Target, a thioredoxin family protein from Thermoproteota: MTSGVDGGEGVVRLRLVCRSGDYWCYTLRSWFNEVKDILEGEYNVKLELAEEPNEEVEAPLIVDESGDIVVAGVPEEPGYLIEELKLYLDRRFYPSSRDISSRQG

Starting binder, a nanobody: QVQLQESGGGLVQAGGSLRLSCAASERLDSFFTMGWFRQAPGREREFLAQIFIRYDSPYYAESVKDRTTISRDNAKNTVYLEMNNLNADDTGIYFCAARKSAFRRTMGSMEYWGQGTQVTVSS

Predicted starting complex, target first:
Amino acid sequence: MTSGVDGGEGVVRLRLVCRSGDYWCYTLRSWFNEVKDILEGEYNVKLELAEEPNEEVEAPLIVDESGDIVVAGVPEEPGYLIEELKLYLDRRFYPSSRDISSRQG
Amino acid sequence: QVQLQESGGGLVQAGGSLRLSCAASERLDSFFTMGWFRQAPGREREFLAQIFIRYDSPYYAESVKDRTTISRDNAKNTVYLEMNNLNADDTGIYFCAARKSAFRRTMGSMEYWGQGTQVTVSS
Repeated sequence: MTSGVDGGEGVVRLRLVCRSGDYWCYTLRSWFNEVKDILEGEYNVKLELAEEPNEEVEAPLIVDESGDIVVAGVPEEPGYLIEELKLYLDRRFYPSSRDISSRQG
Repeated sequence: QVQLQESGGGLVQAGGSLRLSCAASERLDSFFTMGWFRQAPGREREFLAQIFIRYDSPYYAESVKDRTTISRDNAKNTVYLEMNNLNADDTGIYFCAARKSAFRRTMGSMEYWGQGTQVTVSS
């Protein structure tokens, strides 16, 4: 079965796990909103980011529906967030590829 | 000063497994993340795996995730790397690394590094 046969488009649902009032969570939400359209265009998907309060986390966490980590902590700037989201999307939509061009240096 | 000490390197036969240990000089929960990198001869240092300590959540490089496990023992202040089905491309120096800060450049950015331990895979 190929992903293209299944319609090609899907919804990627992520959760932003944060303590109440954490300024860095506001920052990540803001950056996500800035890069959302770019990534949706490149991967032909819809991206959603839901809030999930959790007073036990010490730093923001973005996880997928299975709870697997997509982003942990706070990147220095939006460009690094873009790279990490692309890494996740590549894994999800190209799982057979040996993508050694990962931007993780 | 934070110190990280790797052990468990050496000569391994192709098809075999490695198990490396990294003992930290302080409690693991003082770190946001700890992980493993390697550097093969003539190549750039490569991320393999890290564990986000307080979330107890591993994160793997895609190229090795199907044969690699990172784990930890809090009582010993130690993080482990297990990798199966080794081949010659796995030869290199394996480094333990850690970061205390949640604020960082990339997920694999690290603040502290061990000295490294050599792993050599023979045919």

The site centers on the target's strand at Val70 to Ala72 and the loop that follows, through Glu76. Around it lie loop residues Val57 to Ala59 and Ile69, and helix residues Trp24, Tyr80, Glu84 and Arg91. Numbering runs sequentially along each chain, without an antibody scheme, and every swap is in the binder. All structures and outcomes here are computed, not measured, so real binding may differ.

## Round 1

Problem: What happens when phenylalanine 103 and arginine 105, in CDR3, both change to tryptophan?

Solution: The design ranks far worse, with no reliable pose. At the start, Phe103 rests against the target's Trp24, Val74 and Glu76, and Arg105 against its Glu76 and Tyr80. Two bulky indole rings may crowd this patch.

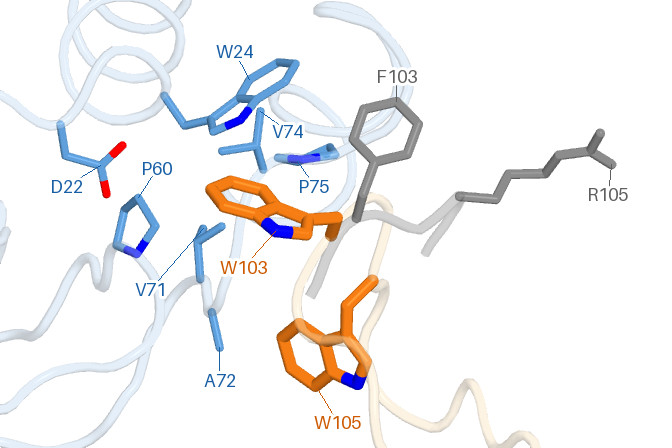
Tryptophans 103 and 105 near the target's Trp24 and Val74, with old side chains gray, new ones orange and target residues blue. In every panel, a dashed line is a polar contact in that particular model; the text follows the consensus of the predictions, so the two can differ.

## Round 2

Problem: How do tyrosine 55 to histidine (CDR2) and arginine 104 to serine (CDR3) fare?

Solution: The predicted loss is large, and the binder's placement becomes uncertain. Tyr55 meets the target's Val57 and Leu61 and hydrogen-bonds to its Ala59 backbone. Arg104 lies along target Val74 and Pro75, hydrogen-bonds to the backbone of Ala72, Val74 and Glu76, and forms a salt bridge with Glu84. Serine probably spans too little of this.

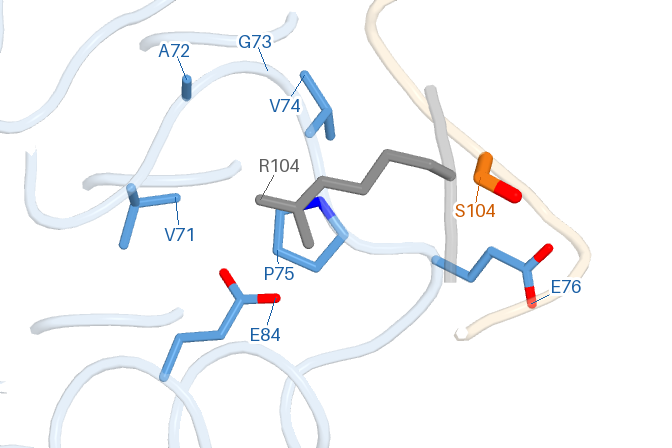
Arginine 104 to serine, overlaid near target Val74 and Glu84.

## Round 3

Problem: What about serine 57 to asparagine and tyrosine 59 to tryptophan in CDR2, with arginine 104 to glutamate?

Solution: The modelled interface deteriorates sharply, leaving no trustworthy pose. Ser57 touches the target's Ile69, and Tyr59 hydrogen-bonds to its Arg91. Glutamate at 104 could be repelled by target Glu84, though any of the swaps may contribute.

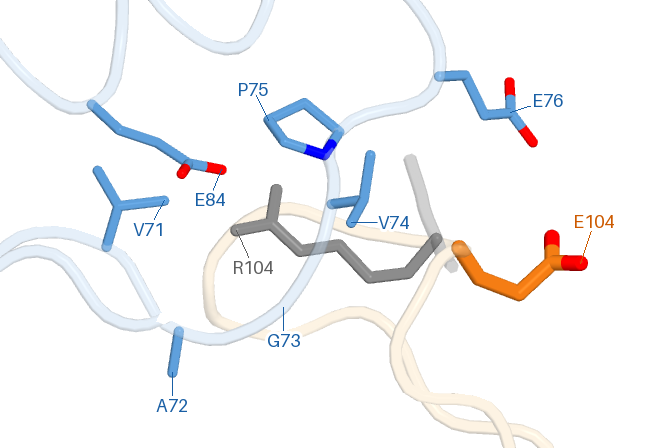
Arginine 104 to glutamate, overlaid near target Glu76 and Glu84.

## Round 4

Problem: What follows from serine 101 to glutamate, arginine 104 to glycine and methionine 107 to alanine, all in CDR3?

Solution: A large predicted loss, without a dependable pose. Ser101 has no steady partner, but Met107 covers the target's Val71, Ala72 and Glu84. Removing two long side chains plausibly hollows out the interface.

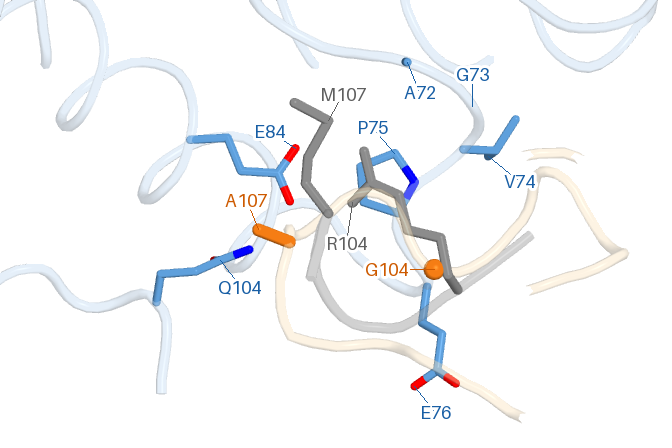
Glycine 104 and alanine 107, overlaid near target Ala72 and Glu84.

## Round 5

Problem: How does arginine 54 to asparagine (CDR2) do alongside arginine 105 to tryptophan?

Solution: It ranks much worse, and the docking is unresolved. Asparagine cannot reproduce Arg54's salt bridge with the target's Glu58. Trp105 recurs from round 1, which makes it a suspect without proving the case.

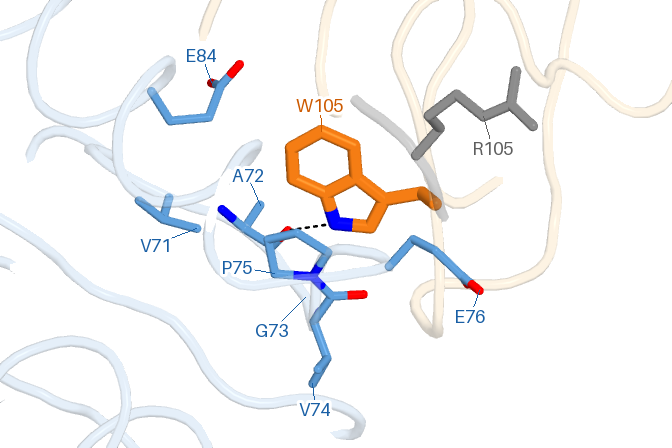
Arginine 105 to tryptophan, with target Pro75, Glu76 and Glu84.

## Round 6

Problem: What does arginine 104 to glycine do alone?

Solution: The modelled interface deteriorates badly, and no clear pose emerges. Glycine can still make backbone hydrogen bonds, so the likely causes are lost side-chain contact with the target's Val74, Pro75 and Glu84, and a floppier CDR3.

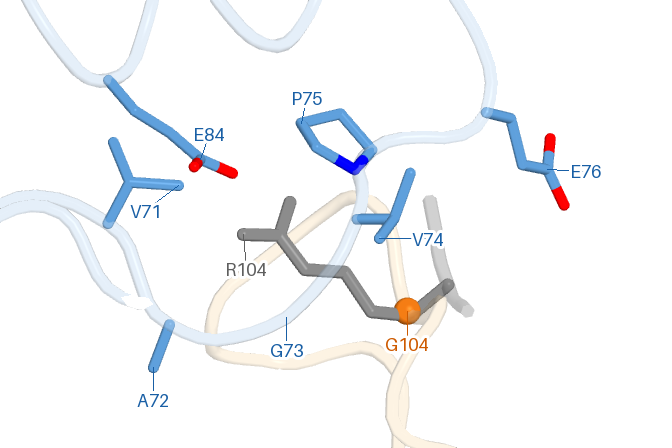
Arginine 104 to glycine, overlaid near target Val74 and Pro75.

## Round 7

Problem: What comes of phenylalanine 32 to tyrosine (CDR1), tyrosine 59 to tryptophan and arginine 105 to isoleucine?

Solution: The variant ranks far worse and cannot be placed reliably. Phe32 sits on the target's small Ala59, Ala72 and Gly73, where an added hydroxyl might be buried without a partner. The other swaps cloud that reading.

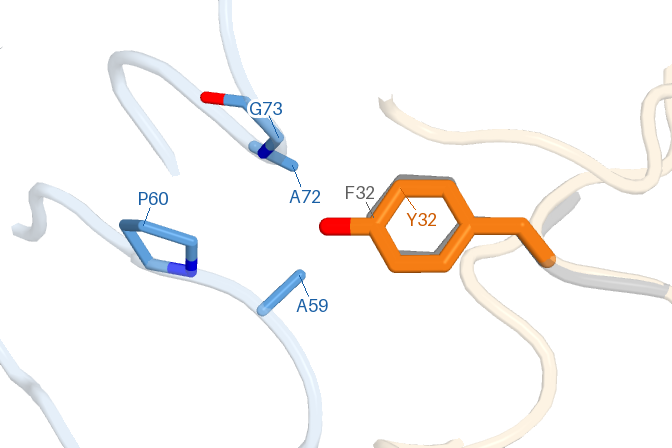
Phenylalanine 32 to tyrosine, overlaid near target Ala59, Ala72 and Gly73.

## Round 8

Problem: How do tyrosine 55 to tryptophan, phenylalanine 103 to isoleucine and threonine 106 to tyrosine (CDR3) fare?

Solution: Together they bring a heavy predicted loss and an uncertain pose. Larger rings replace Tyr55, beside the target's Leu61, and Thr106, against its Tyr80, while position 103 loses its ring. Crowding and lost packing are both plausible.

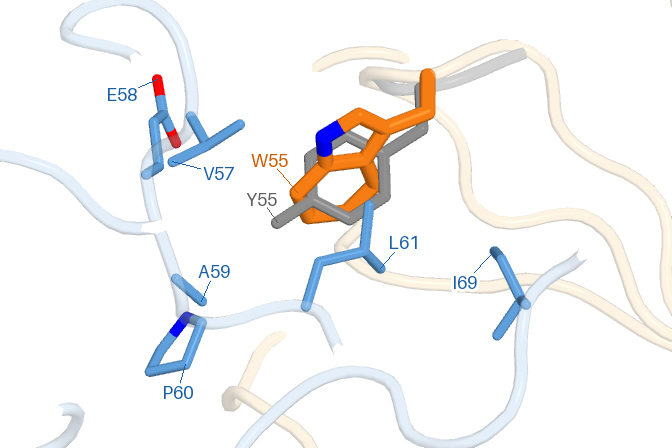
Tyrosine 55 to tryptophan, overlaid near target Val57 and Leu61.

## Round 9

Problem: What does alanine 102 to proline do in CDR3?

Solution: The modelled interface improves, and this becomes the running best. Pro102 keeps the backbone hydrogen bond with the target's Val74 and adds contact with its Ala59, although Phe103 loses touch with target Glu76. Proline restricts backbone rotation, so it may hold the loop in a suitable shape.

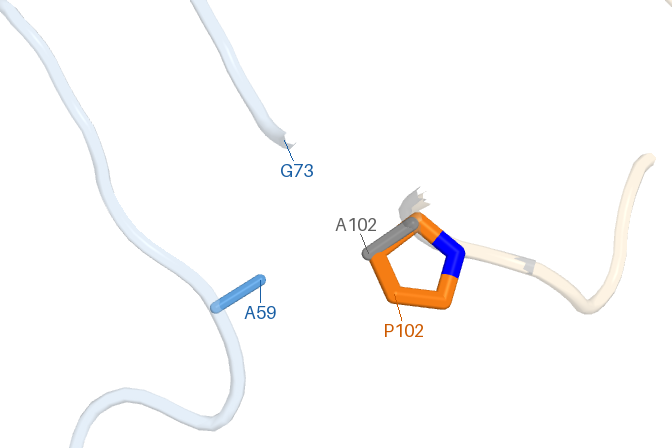
Alanine 102 to proline, beside target Ala59 and Gly73.

## Round 10

Problem: With Pro102 in place, what about phenylalanine 52 to glutamate (CDR2), arginine 104 to leucine and glycine 108 to arginine (CDR3)?

Solution: The design ranks far worse, with no settled pose. Phe52 covers the target's nonpolar Ile69 and Ala72, probably a poor home for a charge. Gly108 has no steady contact, and leucine's own effect at 104 cannot be separated out.

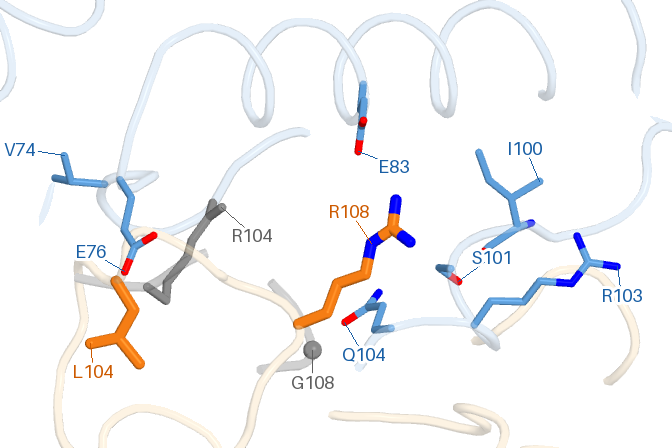
Leucine 104 and arginine 108, overlaid near target Val74, Glu76 and Glu83.

## Round 11

Problem: What follows from phenylalanine 103 to alanine, glycine 108 to phenylalanine and serine 109 to asparagine, all in CDR3?

Solution: The predicted loss is steep, and the pose is in doubt. Neither Gly108 nor Ser109 steadily touches the target, so suspicion falls on removing the ring that meets its Trp24 and Val74.

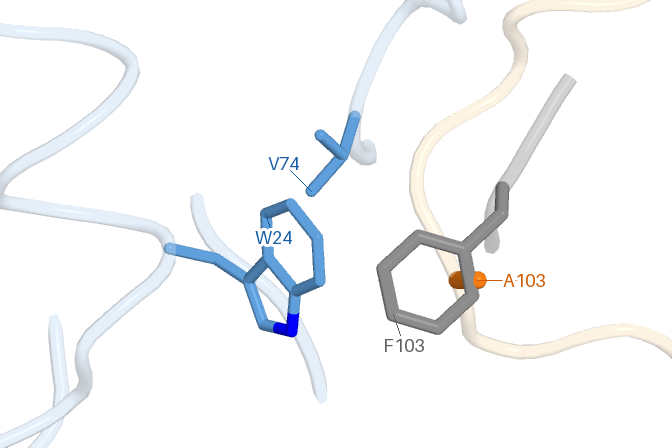
Phenylalanine 103 to alanine, overlaid near target Trp24 and Val74.

## Round 12

Problem: And phenylalanine 103 to glycine with serine 109 to aspartate?

Solution: This also ranks far worse, without a credible pose. Tryptophan, isoleucine, alanine and glycine at 103 all accompany large losses, suggesting that phenylalanine fits the target's Trp24 and Val74 especially well. None is tested alone, however.

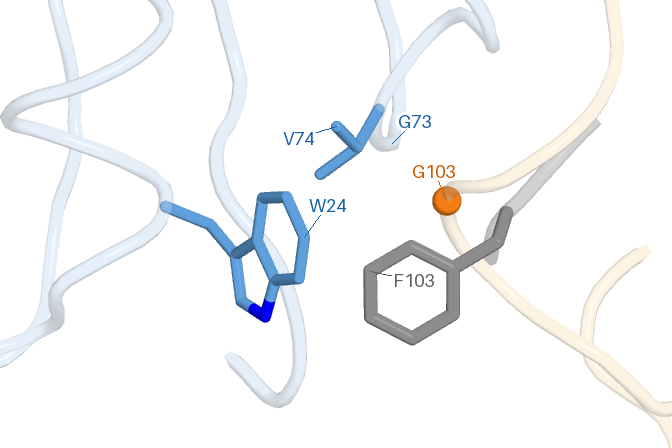
Phenylalanine 103 to glycine, overlaid near target Trp24 and Val74.

## Round 13

Problem: What happens with tyrosine 55 to valine and threonine 106 to serine?

Solution: A predicted gain results, and both swaps join the running best. Val55 only grazes the target's Val57 and Leu61, giving up tyrosine's hydrogen bonds to the Glu58 and Ala59 backbone. Ser106 merely brushes target Tyr80, Glu84 and Gly105. These lighter contacts do not explain the gain, and neither swap can claim it alone.

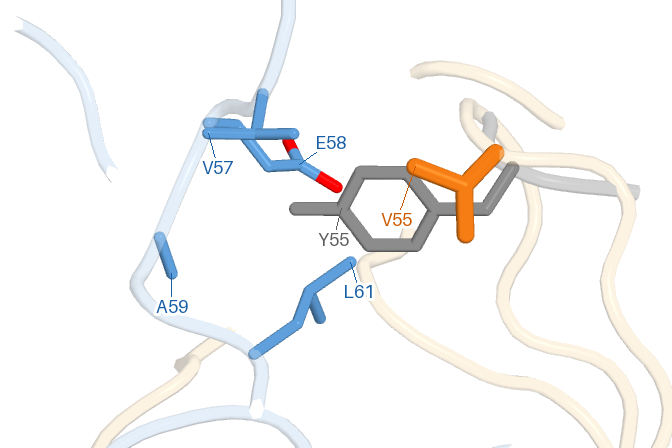
Tyrosine 55 to valine, near target Val57 and Leu61.

## Round 14

Problem: What is the effect of tyrosine 59 to alanine?

Solution: The modelled interface deteriorates greatly, and the binder shifts. Tyr59 leans on the target's Ile69 and hydrogen-bonds to its Arg91, whereas Ala59 ends up against target Thr27. Binder Glu62 and Arg105 lose packing with target Arg91 and Glu76, respectively, and Met107 loses its backbone hydrogen bond to target Glu84. The tyrosine seems to help set the whole orientation.

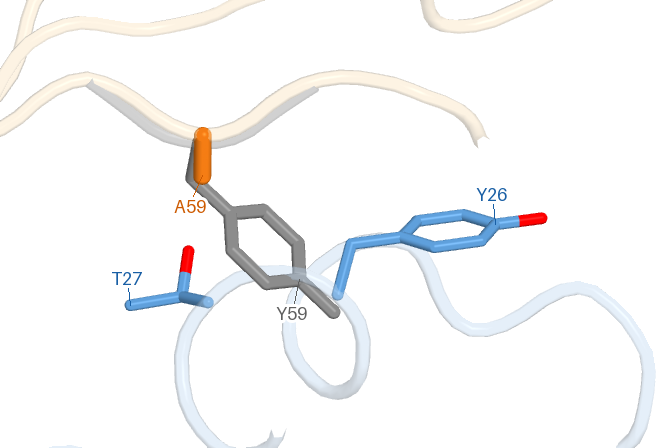
Tyrosine 59 to alanine near target Tyr26 and Thr27, with the old binder laid onto the new pose.

## Round 15

Problem: How does arginine 54 to threonine fare?

Solution: It ranks about the same, so the running best keeps arginine. Thr54 hydrogen-bonds to the target's Glu58 in place of the salt bridge and packing. A neutral polar partner apparently suffices here.

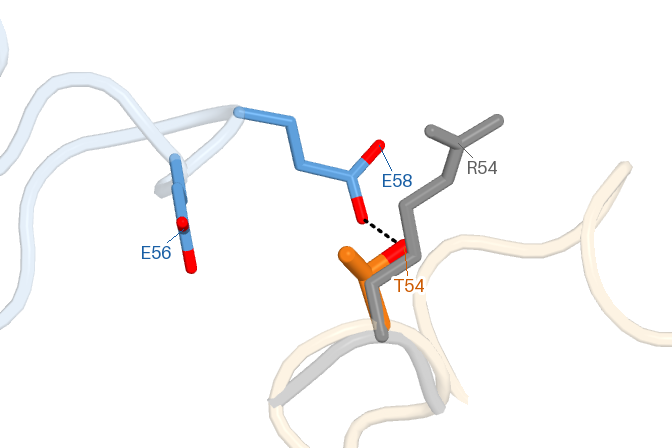
Arginine 54 to threonine, near target Glu56 and Glu58.

## Round 16

Problem: What comes of methionine 107 to tryptophan with serine 109 to histidine?

Solution: A large predicted loss, with no firm placement. Met107 now lies across the target's Ile69, Val71, Ala72 and Glu84, while Ser109 just skims its Gly105. A rigid indole may not follow that surface as flexible methionine does.

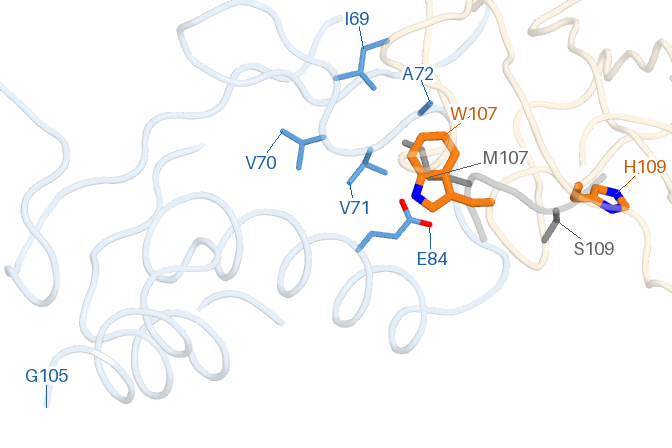
Tryptophan 107 and histidine 109, with target Ile69, Val71 and Gly105.

## Round 17

Problem: What about arginine 104 to serine, arginine 105 to lysine and glycine 108 to aspartate?

Solution: The design ranks far worse, and its pose is unreliable. Arg105 now forms a salt bridge with the target's Glu76, which lysine could in principle keep. Shortening 104 is a likelier cause, given round 6, though Asp108 also adds negative charge to a loop facing glutamates.

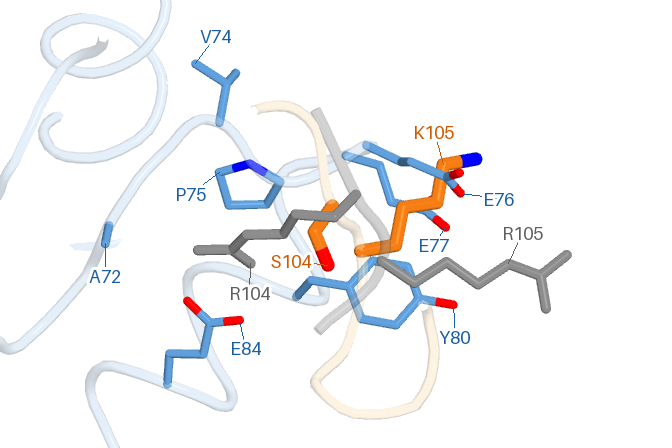
Serine 104 and lysine 105, overlaid near target Glu76, Tyr80 and Glu84.

## Round 18

Problem: How do serine 57 to lysine, arginine 104 to phenylalanine and glycine 108 to asparagine fare?

Solution: The modelled interface improves, and all three are kept. Phe104 gives up the salt bridge and the hydrogen bond to target Ala72, but keeps the backbone pairing with Val74 and Glu76 and spreads over Val71, Gly73, Val74, Pro75 and Glu84. Broad packing may therefore matter more here than charge.

Lys57 retains contact with target Ile69 and adds a hydrogen bond to the Gly67 backbone, while Asn108 has no steady partner. Val55 settles onto target Leu61, and Pro102 leaves target Ala59. No single swap can be credited.

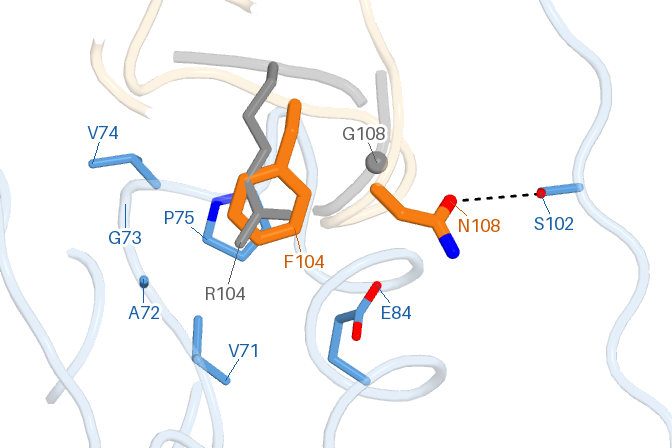
Phenylalanine 104 and asparagine 108, with target Val71, Val74, Pro75 and Glu84.

## The final design

The best design overall carries Val55, Lys57, Pro102, Phe104, Ser106 and Asn108. It ranks far better than the start, and its interface is predicted with confidence.

Final sequence: QVQLQESGGGLVQAGGSLRLSCAASERLDSFFTMGWFRQAPGREREFLAQIFIRVDKPYYAESVKDRTTISRDNAKNTVYLEMNNLNADDTGIYFCAARKSPFFRSMNSMEYWGQGTQVTVSS

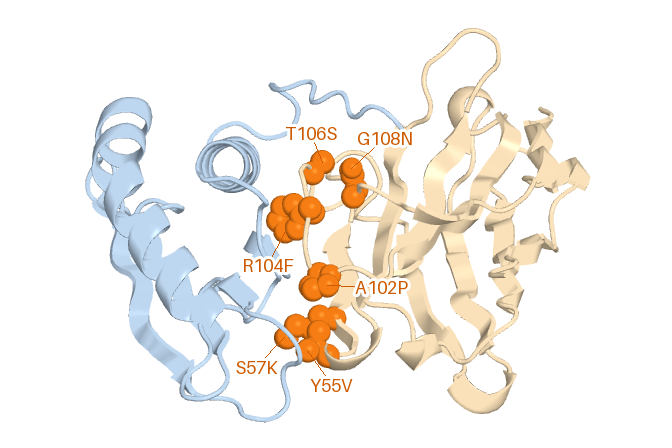
The final complex, target pale blue and binder pale orange, with changed side chains as orange spheres.

## What this target wants

The predictions favor a CDR3 that pairs its backbone with the target's Val74 and Glu76, with proline at 102 and a large, flat-ended side chain at 104, either phenylalanine or arginine. Though never tested singly, binder Phe103 appears to suit target Trp24, Arg105 its Glu76, and Met107 its strand. Around them, the favored designs keep Phe32 and Phe52 on nonpolar surface and Tyr59 against target Ile69. Position 54 accepts arginine or threonine beside target Glu58, and 55 need not be aromatic.

The clearest things to avoid are glycine at 104 and alanine at 59, each a large predicted loss alone. On weaker evidence from combined swaps, the predictions also disfavor tryptophan at the contact positions tried, shrinking 103 or 107, and glutamate at 52 or 104.